Client: Which surface of the target, a bacterial DUF2853 domain-containing protein, does this minibinder cover?

The target: MGKRDELIAQYADDLKNKCGMTPDMDLLTKVTIGCGPAIYNADASTVAGSQPAELETVKENFLIKKLGLKDGPELMDAIHSVIETYGKSERNKYRAVVYYMLTKHFGKESVYN

The starting binder: LPFVVREFLRDARTFRRLVRKGQLPFDEARGLLIDKFNYITGSGAYSPRTKEMLREKFAIQMGKFAELEKELQ

The predicted pose of the binder on its target:
């Protein structure tokens, strides 16, 4: 079992047990591939929900540039909602899980088809 | 260069660095980059021009992975 498969299993567990979602494993795998090598770095593999600059980066680099969404207040609203769903006290909010939830929220699964 | 192409090139360099440091197996790193190439070029979200640029860069990156494989024996 490769390192990627171990991480994807962990992300699926977080989606189920911390975020209340039944994971779509095909989508989660593609979202994880899209994150690239960041998943192997302790800092880059997580999103610090209390850091506004990091949330702005999620909006700019993921929602706008990767998902093709138009800037607007709904983008940060969704990011805050996803962070709250994961749990304010959760220290390891994995980037792939946050991105998965945002992709579902905006119905942008087609980016990964 | 489009953002997705710049990100792809950075990812390719980072994957090779992880392999050189022994932090990720060679086959896994190469496979992850190939998987990313395939989902971008297969997606309707990117223009034909962007996909063409990426195909050109991908060929170069696969050559760099081949060189890395020879270094590692």
């Amino acid at each position: 079992m490769g390192k990627r498969d171990e991480l994807i299993a962990q992300y699926a567990d977080d989606l189920k047990n911390k975020c209340g979602m039944t994971p779509d494993m095909d989508l989660l795998t593609k979202v994880t591939i899209g994150c690239g090598p960041a998943i192997y770095n302790a800092d880059a593999s997580t999103v610090a929900g209390s850091q506004p600059a990091e949330l702005e980066t999620v909006k700019e680099n993921f929602l706008i540039k990767k998902l093709g969404l138009k800037d607007g207040p709904e983008l940060m609203d969704a990011i805050h909602s996803v962070i709250e769903t994961y749990g304010k006290s959760e220290r390891n909010k994995y980037r792939a899980v946050v991105y998965y939830m945002l992709t579902k929220h905006f119905g942008k699964e087609s980016v990964y088809n | 260069l489009p953002f997705v192409v710049r990100e792809f090139l950075r990812d390719a360099r980072t994957f090779r660095r992880l392999v050189r440091k022994g932090q990720l197996p060679f086959d896994e790193a190469r496979g992850l980059l190939i998987d990313k190439f395939n989902y971008i070029t297969g997606s309707g979200a990117y223009s034909p021009r962007t996909k063409e640029m990426l195909r050109e860069k991908f060929a170069i990156q696969m050559g760099k992975f081949a060189e890395l494989e020879k270094e590692l024996q």

Consultant: A mostly helical one. It centres on the target's Ile33 to Tyr40, flanked by Lys3 and Arg4, Lys65 and Lys66, and the C-terminal end. The binder covers it with its first two helices and adjoining loops. All structures and binding effects here are inferred by computation, not observed.

Client: Is K36T, in the binder's second helix, likely to gain or lose affinity?

Consultant: Likely to lose a great deal, so the starting design remains our baseline. Binder Lys36 lies against target Ile33 and Gly34 and hydrogen-bonds to the Gly34 backbone. The mutant has no reliable bound arrangement, but a short, beta-branched threonine presumably cannot reach as far and suits a helix less well.

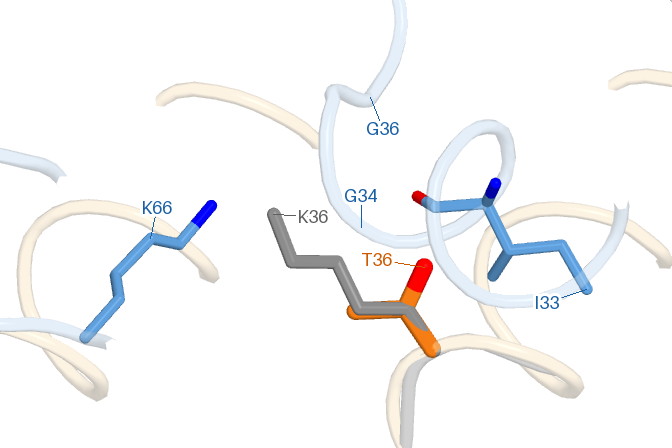
K36T overlaid on the baseline pose, with the old side chain gray, the new one orange, and target Ile33, Gly34, Gly36 and Lys66 blue. These views use one predicted model apiece and draw its polar contacts as dashes; the text counts only contacts that most of the models share.

Client: Would F15Y+G42T, in the first and second helices respectively, bind any differently from the baseline?

Consultant: Yes, more strongly in the prediction, and this becomes the baseline. Binder Tyr15 rests on target Gly36 and Pro37 as phenylalanine does, while Thr42, like glycine, only grazes target Asn113. Binder Glu7 also gains packing against target Lys66. The contacts offer no clear explanation, and neither mutation can be credited alone.

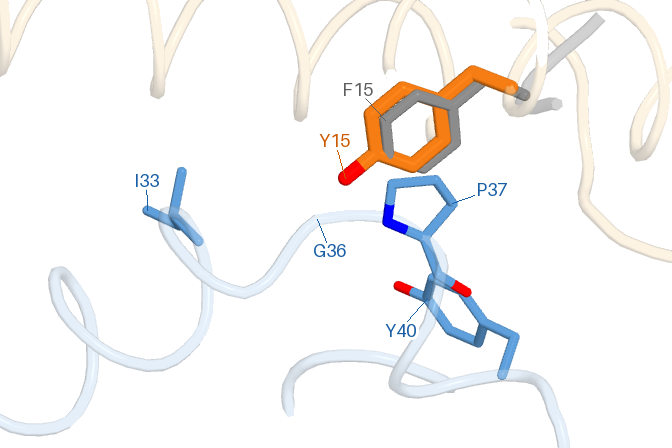
F15Y beside target Ile33, Gly36, Pro37 and Tyr40.

Client: In the model, does E7R in the first helix tighten or loosen the complex?

Consultant: It loosens it greatly. Binder Glu7 packs against target Lys66 and forms a salt bridge with it, whereas the arginine mutant cannot be placed with confidence. Reversing the charge probably turns attraction into repulsion, in a region where binder Arg6 and Lys36 already sit near target lysines.

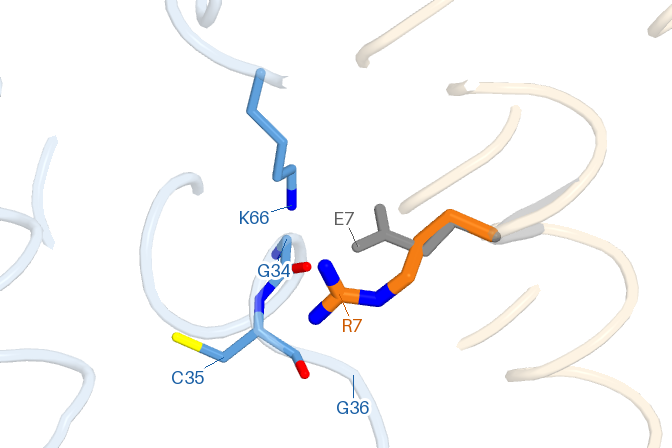
E7R overlaid on the baseline pose, with target Gly34, Cys35, Gly36 and Lys66.

Client: Does L18K, further along that helix, raise predicted binding?

Consultant: It doesn't; it lowers it. Binder Leu18 sits against target Tyr40. Lysine keeps that contact and also reaches target Pro37, but both are largely nonpolar partners, and placing a charge beside them may cost more than the added packing returns.

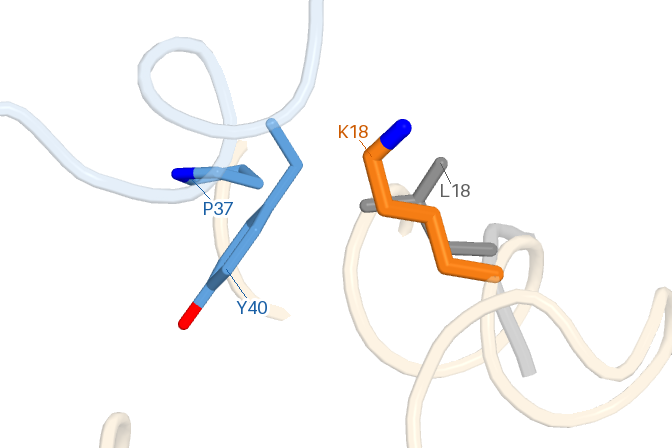
L18K with target Pro37 and Tyr40.

Client: Is L24H, in the loop between those helices, favourable or unfavourable for binding?

Consultant: Strongly unfavourable, by prediction. Histidine still touches target Tyr40, as leucine does, but other contacts disappear: binder Tyr15 with target Gly36, binder Leu18 with target Tyr40, and the backbone hydrogen bond from binder Gln23 to target Lys3. The more polar ring seems to unsettle the surrounding patch.

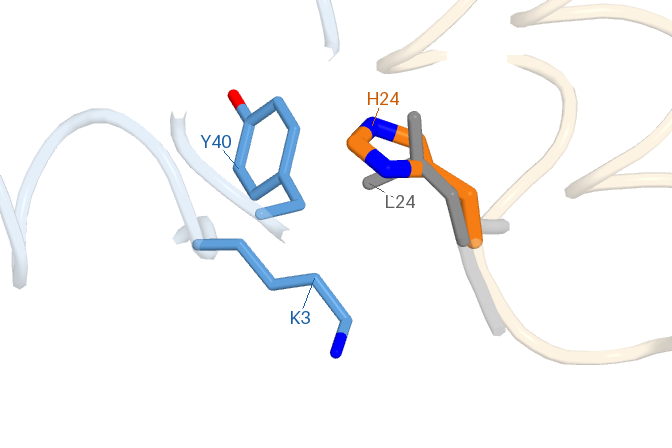
L24H near target Lys3 and Tyr40.

Client: Assess D11G+E28S, which alters both helices. Is affinity likely to rise or fall?

Consultant: Likely to fall sharply. In the baseline, binder Asp11 leans on target Pro37, and binder Glu28 hydrogen-bonds to the backbone of target Lys3 and Arg4. No dependable pose emerges for the mutant. Glycine may weaken the helix, and serine may be too short for those bonds, but their effects cannot be separated.

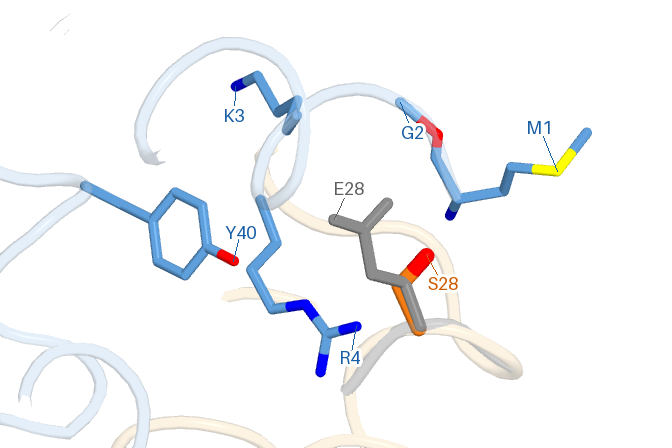
E28S overlaid on the baseline pose, with target Met1, Gly2, Lys3, Arg4 and Tyr40.

Client: Would S43H, in the loop after the second helix, change how the design binds?

Consultant: Yes, it is expected to bind far more weakly. Binder Ser43 hydrogen-bonds to the backbone of target Ser110 and Val111; histidine instead rests against target Asn113. Binder Tyr15 gains target Tyr40 but loses Gly36, binder Glu7 loses its packing on target Lys66, and binder Glu28 loses its bond to target Arg4. Replacing a small hydroxyl with a ring may shift the whole binder.

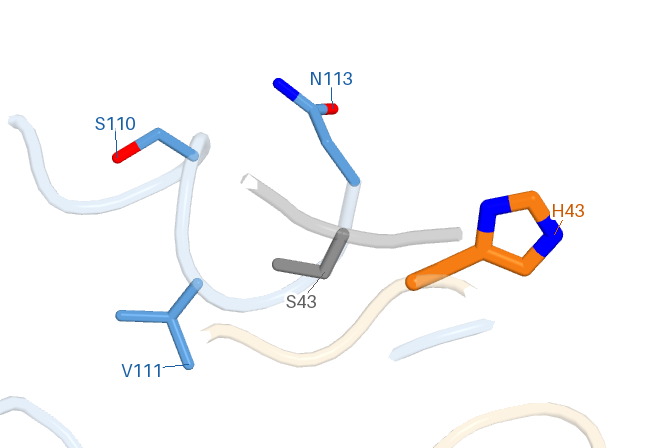
S43H alongside target Ser110, Val111 and Asn113.

Client: Does Y39L, in the second helix, tighten or loosen the modelled complex?

Consultant: It tightens it, and Y39L joins the baseline. Binder Tyr39 contacts target Ile33, Gly34 and Tyr112. Leucine keeps Ile33 and Tyr112 and exchanges Gly34 for target Lys30. A compact hydrophobic side chain, well suited to helices, plausibly fits this spot better than the aromatic ring.

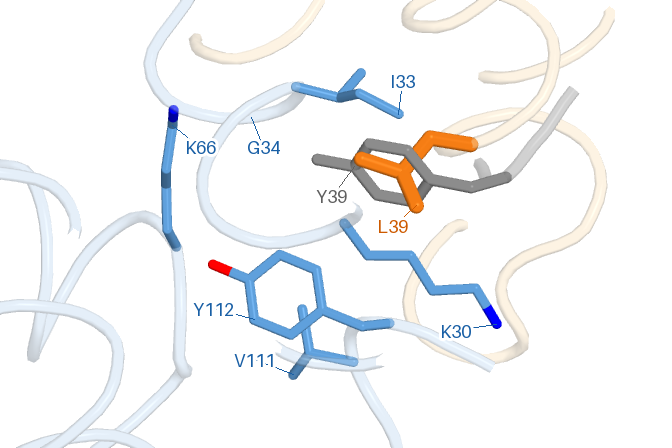
Y39L among target Lys30, Ile33, Gly34, Lys66, Val111 and Tyr112.

Client: Say whether L18M, back in the first helix, raises binding.

Consultant: It doesn't; computed binding is about flat, so the binder keeps Leu18. Methionine likewise meets target Tyr40, although hydrogen bonds from binder Gln23 to target Lys3 and from binder Glu28 to target Arg4 drop out. Taken with L18K, this suggests that hydrophobic character matters more here than exact shape.

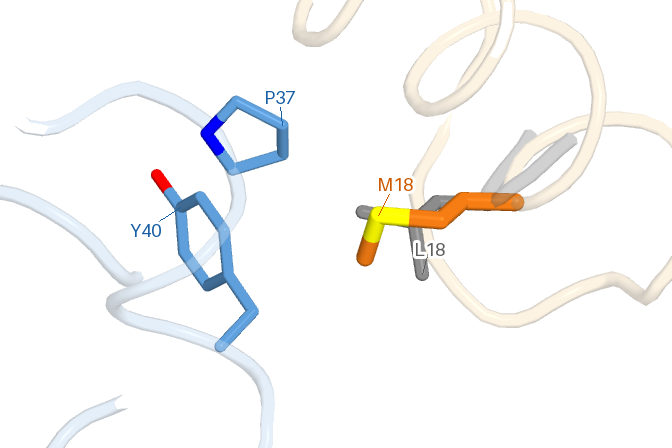
L18M next to target Pro37 and Tyr40.

Client: Is K36T favourable or unfavourable on the present baseline?

Consultant: Very unfavourable in the prediction, as before. Binder Lys36 still touches target Gly34 and bonds to its backbone, and threonine again leaves the placement uncertain. The mutations carried so far don't compensate, nor does removing a positive charge near target Lys66.

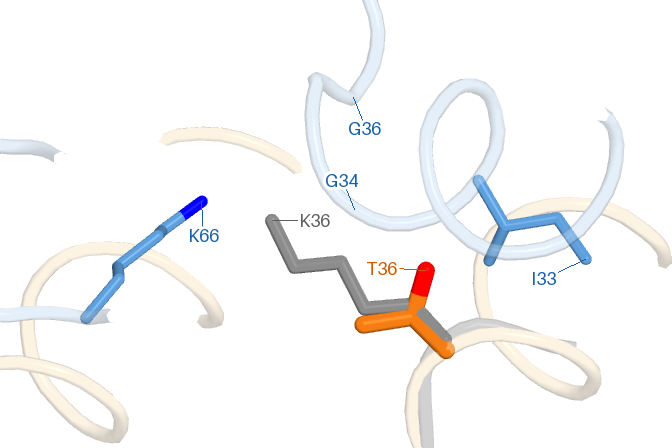
K36T overlaid on the present baseline's pose, with target Ile33, Gly34, Gly36 and Lys66.

Client: And is K36M likely to gain or lose affinity?

Consultant: Likely neither; predicted affinity holds, and binder Lys36 stays. Methionine gives up the hydrogen bond, but lies along target Ile33 and Gly34 and brings no like charge near target Lys66. Those effects may cancel. The bond therefore looks dispensable, and threonine's trouble is more probably its length or branching.

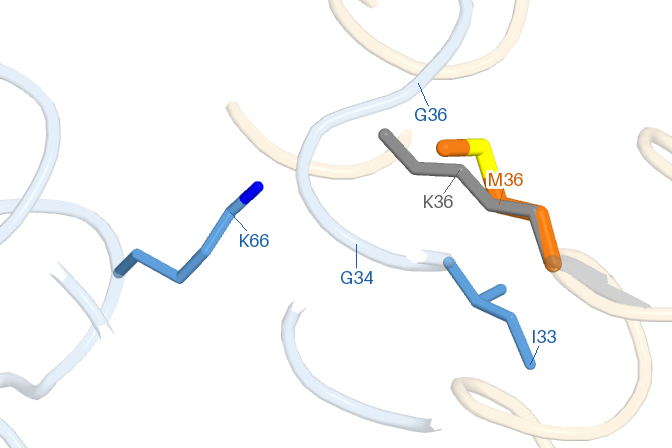
K36M with target Ile33, Gly34, Gly36 and Lys66.

Client: Would D11I+L24V, in the first helix and the following loop, bind differently from the baseline?

Consultant: Yes, far more weakly in the model. Binder Asp11 normally meets target Pro37, and binder Leu24 meets target Lys3 and Tyr40; the mutant yields no trustworthy pose. Isoleucine might crowd the proline, or valine might fall short of its partners. Either or both could be responsible.

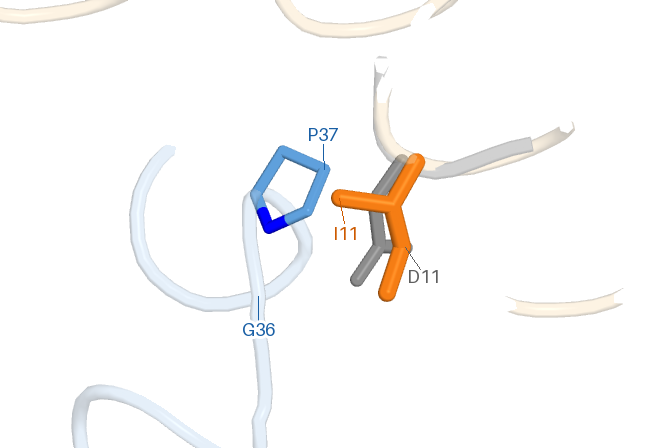
D11I near target Gly36 and Pro37.

Client: Does L32D, in the second helix, make the computed complex tighter or looser?

Consultant: Tighter, and it is carried into the baseline. Binder Leu32 simply packs against target Arg4 and Tyr40. Aspartate still touches Arg4, now with a salt bridge, and hydrogen-bonds to Tyr40. Nearby, binder Pro25 and Asp35 gain packing on target Lys3 and Arg4 respectively, while binder Glu28 loses its bond to the Arg4 backbone. The carboxylate probably helps by pairing with polar groups that leucine can only cover.

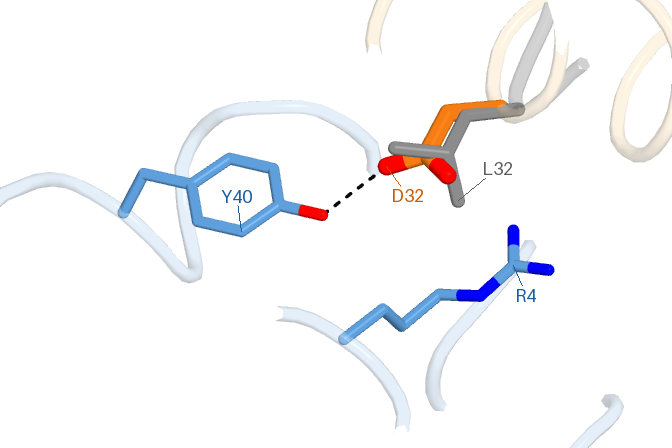
L32D beside target Arg4 and Tyr40.

Client: Does F3Q, at the start of the first helix, raise binding?

Consultant: It doesn't; predicted binding is essentially level, and binder Phe3 remains. Its ring contacts target Asn61, Lys65 and Lys66, whereas glutamine keeps only Lys65. Packing against these polar, flexible side chains apparently contributes little.

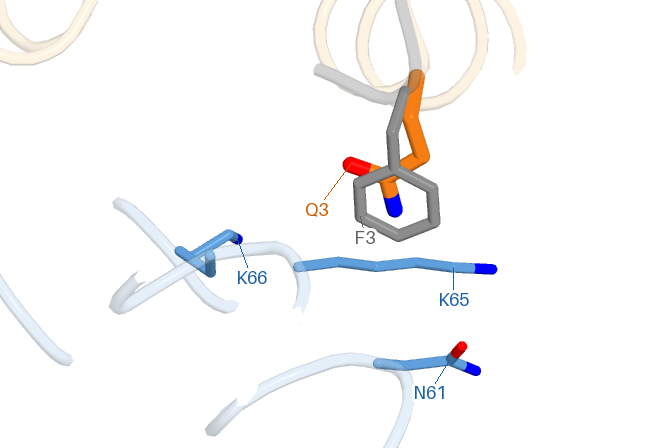
F3Q with target Asn61, Lys65 and Lys66.

Client: State whether Y15W+Y46I, in the first helix and the loop after the second, is favourable or unfavourable.

Consultant: Neither; it looks neutral in the model and isn't carried forward. Binder Trp15 covers target Gly36 and Pro37 as tyrosine does. Binder Tyr46 only brushes target Lys66 and Val111, and isoleucine makes no lasting contact. Position 15 seems to accept different aromatic rings, though the paired mutations could mask each other.

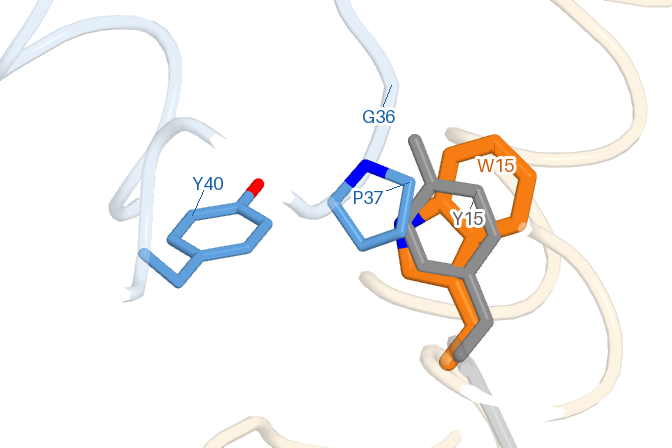
Y15W alongside target Gly36, Pro37 and Tyr40.

Client: Is T14E, in the first helix, likely to gain or lose affinity?

Consultant: Probably neither; affinity is expected to hold, so binder Thr14 stays. Both side chains touch target Pro37. Glutamate makes no new salt bridge, and its charge may simply point into solvent.

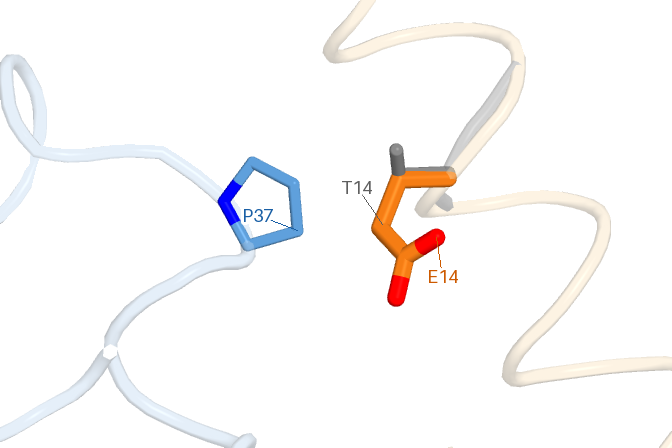
T14E next to target Pro37.

Client: Which design ranks best overall?

Consultant: The one carrying F15Y+L32D+Y39L+G42T. It is predicted to bind far better than the start, with a confidently modelled interface.

Its sequence: LPFVVREFLRDARTYRRLVRKGQLPFDEARGDLIDKFNLITTSGAYSPRTKEMLREKFAIQMGKFAELEKELQ

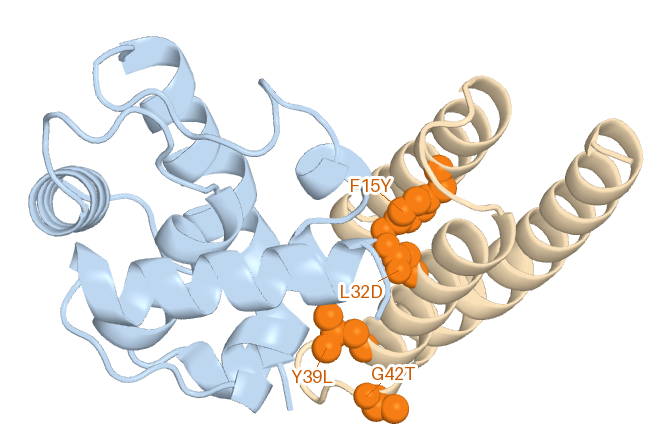
The whole final complex, with the target pale blue, the binder pale orange and the side chains that differ from the start as orange spheres.

Client: So what does this target want from a binder?

Consultant: The predictions favour acidic side chains facing its basic ones: binder Glu7 at target Lys66, and binder Asp32 and Asp35 at target Arg4, with Asp32 also bonding to target Tyr40.

They also favour well-fitted nonpolar packing. That means an aromatic ring at binder position 15 over target Gly36 and Pro37, leucine or methionine at 18 and leucine at 24 against target Tyr40, and leucine at 39 against target Lys30, Ile33 and Tyr112. Binder position 36 suits a long, unbranched side chain reaching target Gly34, and position 43 a small serine bonding to the target's backbone. Binder Asp11 and Glu28 are prudent to keep, though the evidence comes only from paired mutations. Positions 3 and 14 look more tolerant.

In the binder, the predictions argue against a positive charge at 7 or 18, histidine at 24 or 43, and threonine at 36.